A helical minibinder against a Bacteroidales SMI1/KNR4 family protein

A surface built largely of strands, with acidic side chains scattered among aromatic and aliphatic ones, poses a double problem. A partner has to cover the nonpolar groups while accommodating carboxylates that are costly to take out of water. The SMI1/KNR4 family protein from Bacteroidales offers such a surface, here facing a helical minibinder of 88 residues.

The target sequence, possibly a single domain of the protein: MEKLELIPNVSVGMFVLGDNINKYLNLPHTVEHIEDEYLSYDDYDFPEQYVSMWVENQKIDTIHCDRYCFWQNENLIGMSYDRFLLLIGGQQPDVEDVCYLPISRDRGQNHKVYDFEDFGLQIWVWRNKIRSVSITKYDSEE

The starting binder: MEEEKERKKREKLARMSKFIKFLHLLKNKSKNEEIEKMIEVVKVFFSALMKEEDPEEVIERLEKEFEDVSPEAIRSILSFLLRRVERR

All structures are computed, and calculation rather than measurement decides whether a change strengthens, weakens or maintains binding. Each variant carries mutations in the binder and is compared with the template, the best design up to that point.

E34P + S47A is predicted to bind worse than the starting design. In the binder's second helix, E34 rests against target P102, S104 and R105, and S47 hydrogen bonds to target E37. Proline gives up the R105 contact and alanine cannot make the hydrogen bond. Proline also lacks an amide hydrogen and may disturb the helix.

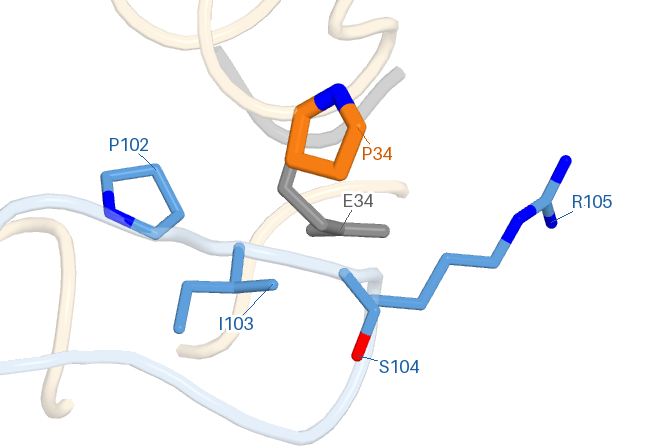
Binder E34P beside target P102, S104 and R105, with the old side chain gray, the new one orange and target residues blue. These views use one predicted model apiece and draw its polar contacts as dashes; the discussion ignores those that don't recur across predictions.

E11Q + I77L is predicted to be tolerated, with no net change. E11, in the first helix, lies near the like charge of target E141, and glutamine makes no lasting contact. Leucine, in the fourth helix, only grazes target C99 and Y100, as isoleucine does. Relieving the apparent repulsion brings no evident benefit, and the template stays.

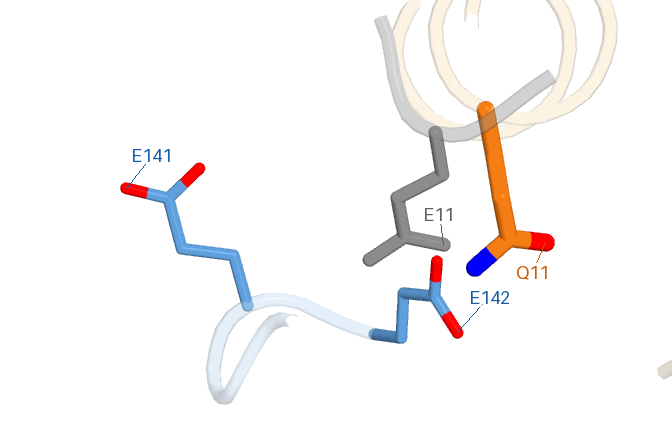
Binder E11Q near target E141 and E142.

The calculation is indifferent to E11K + E67Q + F80M. Lysine hardly reaches target E141 and E142. Binder loop residue 67 bonds to target R105 through its backbone, which glutamine preserves. In the fourth helix, F80 covers target D97, V98, C99 and V113; methionine keeps only D97 and C99, but may be nonpolar enough to serve.

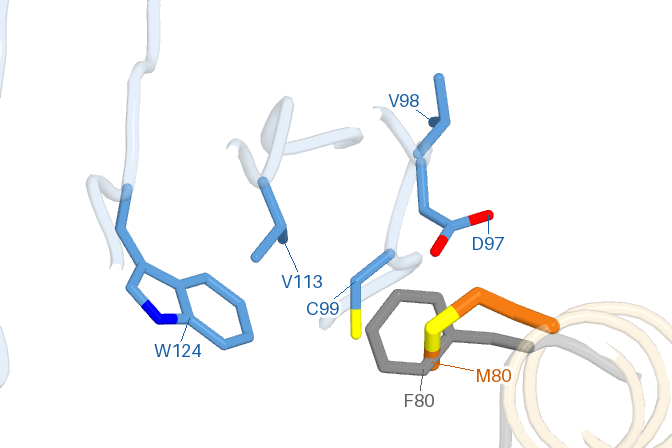
Binder F80M with target D97, V98, C99 and V113.

R10P + E11D + N28H also leaves predicted binding about level. Binder positions 10 and 11 end up with no stable partner. N28, later in the first helix, hydrogen bonds to target E32 and D43, whereas histidine merely brushes that acidic patch. The asparagine's bonds therefore seem dispensable.

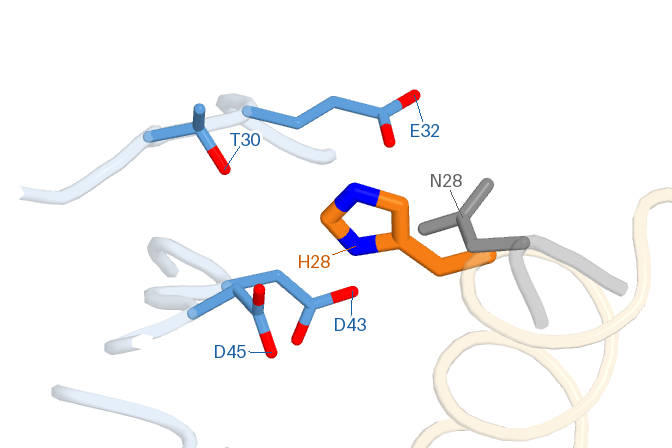
Binder N28H near target T30, E32, D43 and D45.

K21I + H24F + F80E brings a large predicted loss. In the first helix, K21 lies against target Y41 and W54 and pairs with E56. Isoleucine keeps W54 but forfeits Y41 and the salt bridge, while F24 adds W54 to its contact with target I34. E80 loses nearly everything the phenylalanine touches. A carboxylate is plausibly a poor fit for a nonpolar patch flanked by target D97, though the lysine's removal may contribute too.

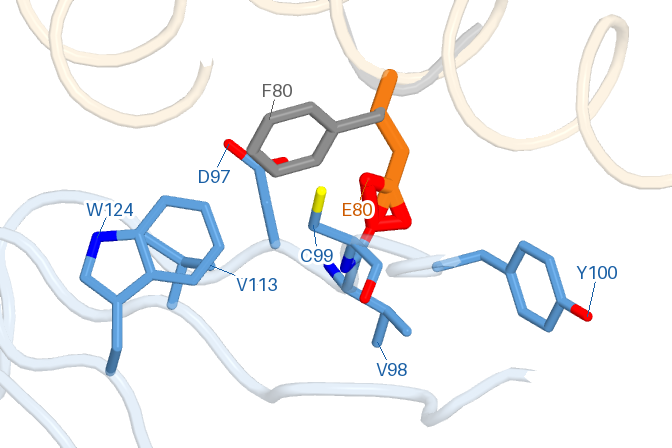
Binder F80E with target D97, V98, C99 and V113.

R10Y + K29T + F80M is disfavored by the calculation. Binder position 10 still has no partner, and M80 behaves as before. K29, at the far end of the first helix, forms a salt bridge with target D66; threonine touches D66 and H64 but has no charge. Binder F22 also changes partners, and F19 leaves target C99. Since F80M is tolerated in other company, the lost bridge is a reasonable suspect.

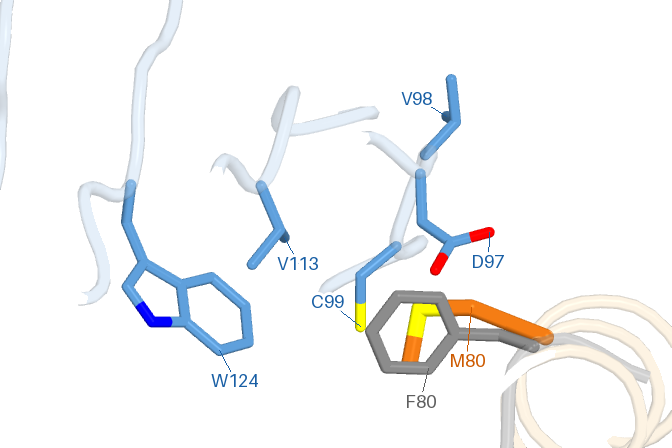
Binder F80M beside target D97 through C99, V113 and W124.

F19Y + E34M + A73P is predicted to be severely damaging. F19, in the first helix, touches target C99, but tyrosine makes no stable contact, perhaps because its hydroxyl is awkward to bury. M34 keeps the glutamate's neighbors, and P73 still meets target Y100. The contacts say little about so large a loss, and proline may be distorting the fourth helix.

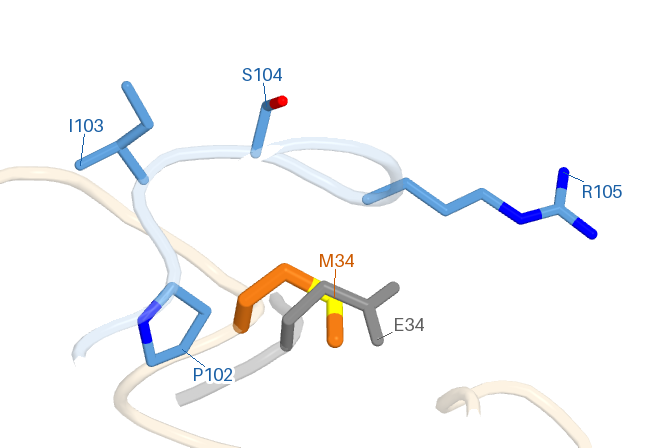
Binder E34M alongside target P102 through R105.

E34A + S76E + R84L is predicted to bind about as well as the template, which remains the starting design. A34 keeps target P102 and S104 and lets go of R105, suggesting that this contact alone does not account for the earlier loss with proline. In the fourth helix, E76 reaches target Y100 more fully than serine. L84 abandons a salt bridge with target D115, possibly offset by a new one between binder R87 and target D97.

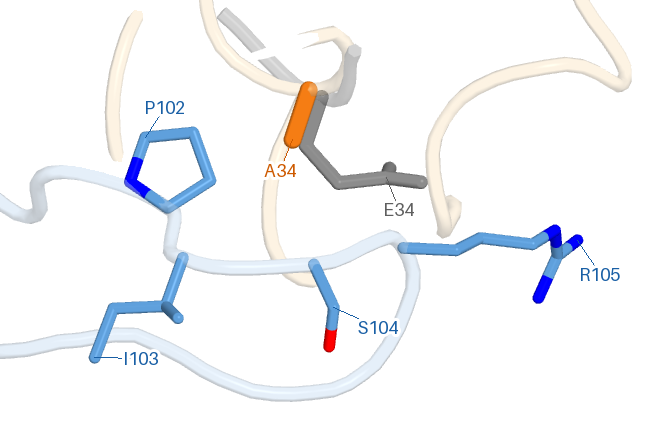
Binder E34A alongside target P102 through R105.

K21L + I77F is predicted to bind worse. Leucine retains target Y41 and W54 and adds I34 and a backbone hydrogen bond to W54, but cannot pair with E56. F77 spreads across target Y100, L101 and P102, while binder F19 loses target C99. The added nonpolar contact apparently fails to repay what is given up.

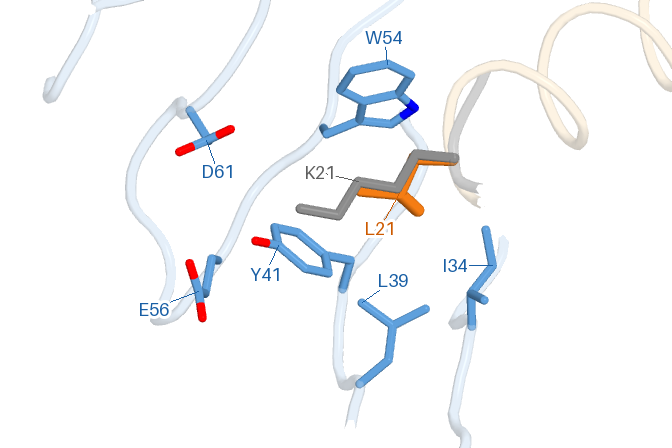
Binder K21L among target I34, Y41, W54 and E56.

E2L + H24E + F46R is favored by the calculation and becomes the template. Binder position 2 is off the interface, and E24 touches target I34 as histidine does. In the second helix, R46 preserves the phenylalanine's contact with target Y38 and adds a salt bridge to D36. Arginine can lie along a ring while reaching a carboxylate, which makes it the likeliest, though unproven, source of the gain.

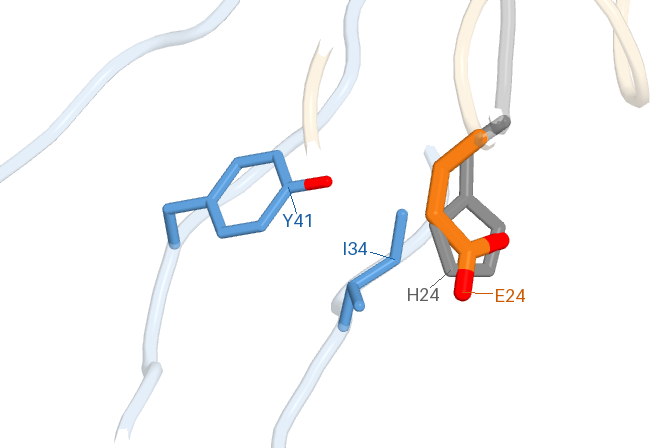
Binder H24E with target I34 and Y41.

L13R + N28R + E34A gives a further predicted gain and is carried forward. R13, in the first helix, takes over the leucine's contact with target Y38, and A34 again keeps target P102 and S104. R28 replaces neutral hydrogen bonds with salt bridges to target D43 and D45, and it hydrogen bonds to S52. A long, positive side chain seems to suit this acidic patch, although the three mutations cannot be separated.

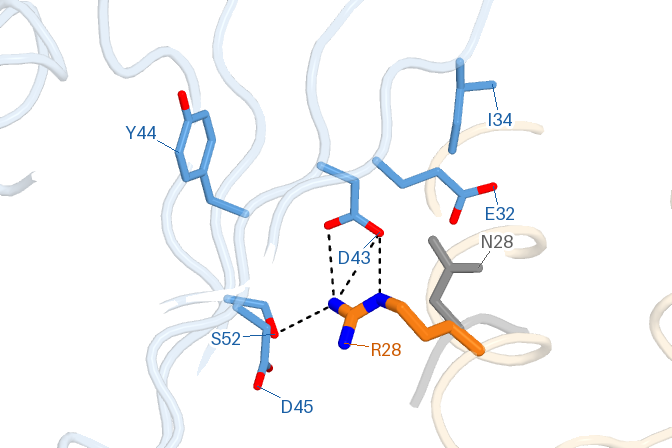
Binder N28R with target E32, D43, D45 and S52.

E24L + V69R + S76I is strongly disfavored by the calculation. L24 still touches target I34, and R69, in a binder loop, hardly meets target R105, whose charge it shares. I76 engages target V98, C99 and Y100 where serine only skims Y100. The whole binder shifts, however: its F19 leaves target C99, and its F22 leaves target L101 and W124. The branched isoleucine may wedge the partners out of register.

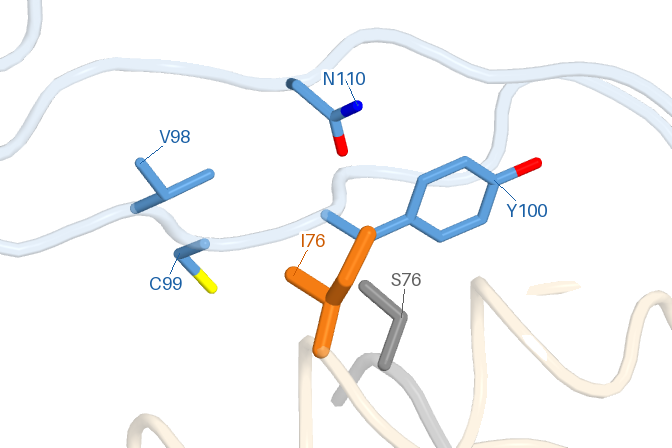
Binder S76I against target V98, C99 and Y100.

V69L + S76K, at two of the same positions, is predicted to be advantageous and becomes the template. Valine only grazes target R105, but the longer leucine settles on target P102. K76 rests against target Y100, where its flexible methylene chain may fit more easily than isoleucine. Binder S70 gains a backbone hydrogen bond with target R105 and binder M38 reaches target L101, apparently outweighing contacts lost by the binder's F22 and N32.

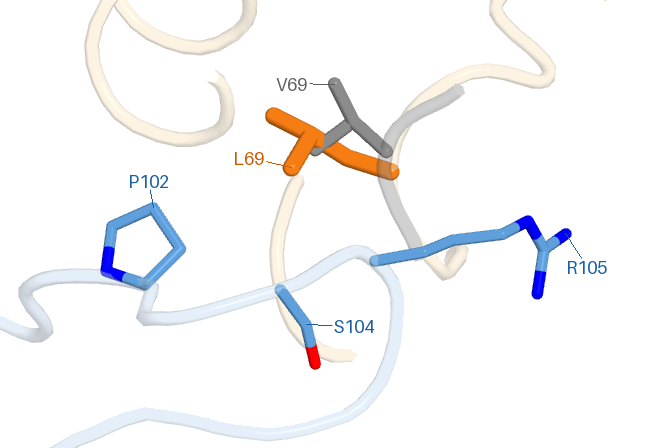
Binder V69L near target P102, S104 and R105.

K29Y + M38W + S47M is predicted to bind worse. Y29 trades the salt bridge with target D66 for a site among target L101, H111, W124, R131 and S132. W38 keeps target L101 and P102 and bonds to the Y100 backbone, while M47 has no partner. Meanwhile binder K18 and F22 lose target W54, and F19 loses target C99. The new rings seem to gain their contacts at the first helix's expense.

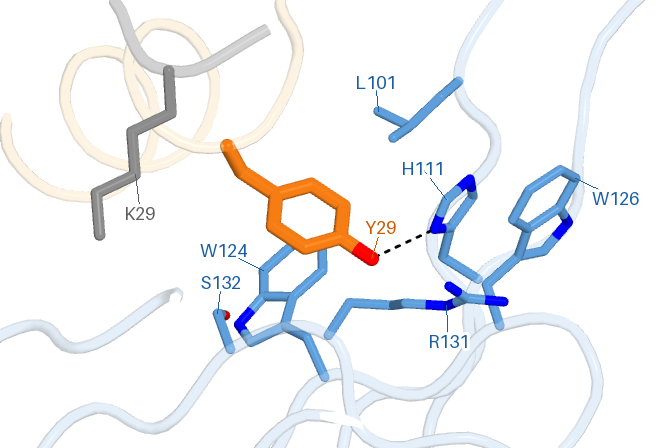
Binder K29Y with target L101, H111, W124, R131 and S132, the old binder laid onto the new pose.

S17K + F22L + R46A is predicted to be damaging. K17, in the first helix, adds target W54 to the serine's contact with L39, but the smaller L22 lets go of W54 and keeps only W124. A46 loses both target D36 and Y38, and binder K21 switches from target E56 to D61. Shrinking two interface side chains probably costs more than the lysine supplies.

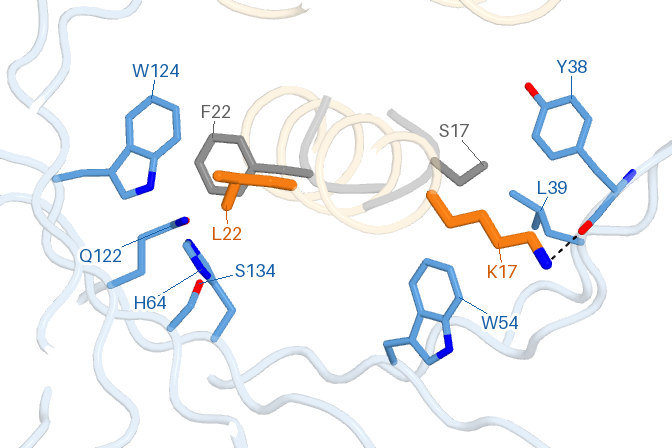
Binder S17K and F22L with target L39, W54 and W124.

A34R + R46Q + K76Y gives a predicted loss. R34 extends to target R105, placing like charges together, and neighboring binder I35 loses target P102. Y76 meets target Y100 as lysine does. Q46 keeps target Y38 but has no salt bridge to D36, which is consistent with charge mattering at this position.

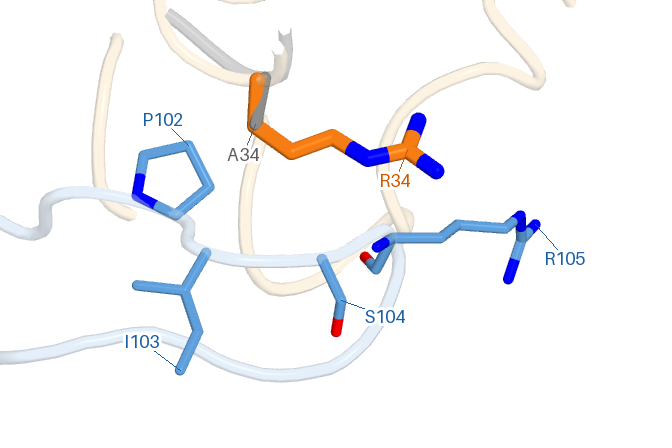
Binder A34R alongside target P102 through R105.

The best design is thus the template reached with V69L + S76K. It carries E2L + L13R + H24E + N28R + E34A + F46R + V69L + S76K and is predicted to bind far better than the start, with a confidently modelled interface.

The final binder: MLEEKERKKREKRARMSKFIKFLELLKRKSKNEAIEKMIEVVKVFRSALMKEEDPEEVIERLEKEFEDLSPEAIRKILSFLLRRVERR

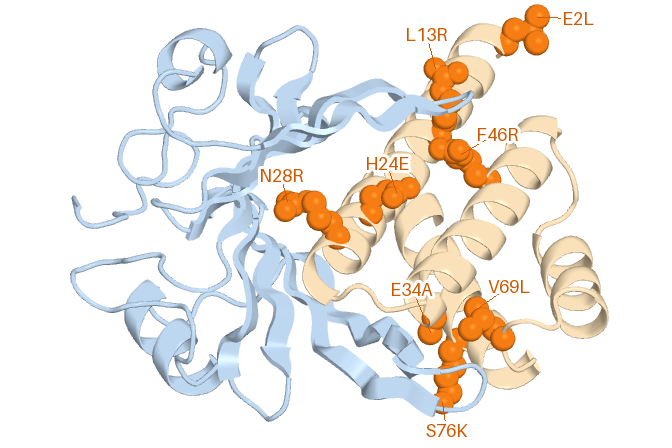
The final complex, with the target pale blue, the binder pale orange and side chains that differ from the start as orange spheres.

The predictions favor long, positive side chains facing this target's carboxylates: binder K21 at target E56, R28 at D43 and D45, K29 at D66, and R46 at D36 and Y38. Every variant that replaces K21, K29 or R46 is disfavored, though always alongside other mutations. Binder R83, R84 and R87 pair with target D97, D115 and E117, but R84 appears replaceable.

Between these charges, the calculation favors nonpolar groups that fit without moving the helices: binder F19 on target C99, F22 on W54 and W124, phenylalanine or possibly methionine at 80 over the C99 strand, and M38 and L69 at target P102. Alanine suffices at binder position 34, and lysine suits 76 against target Y100. The predictions argue against an acid at 80, proline at 34 or 73, arginine facing target R105, and bulk that wins local contacts while pulling the first helix from its partners.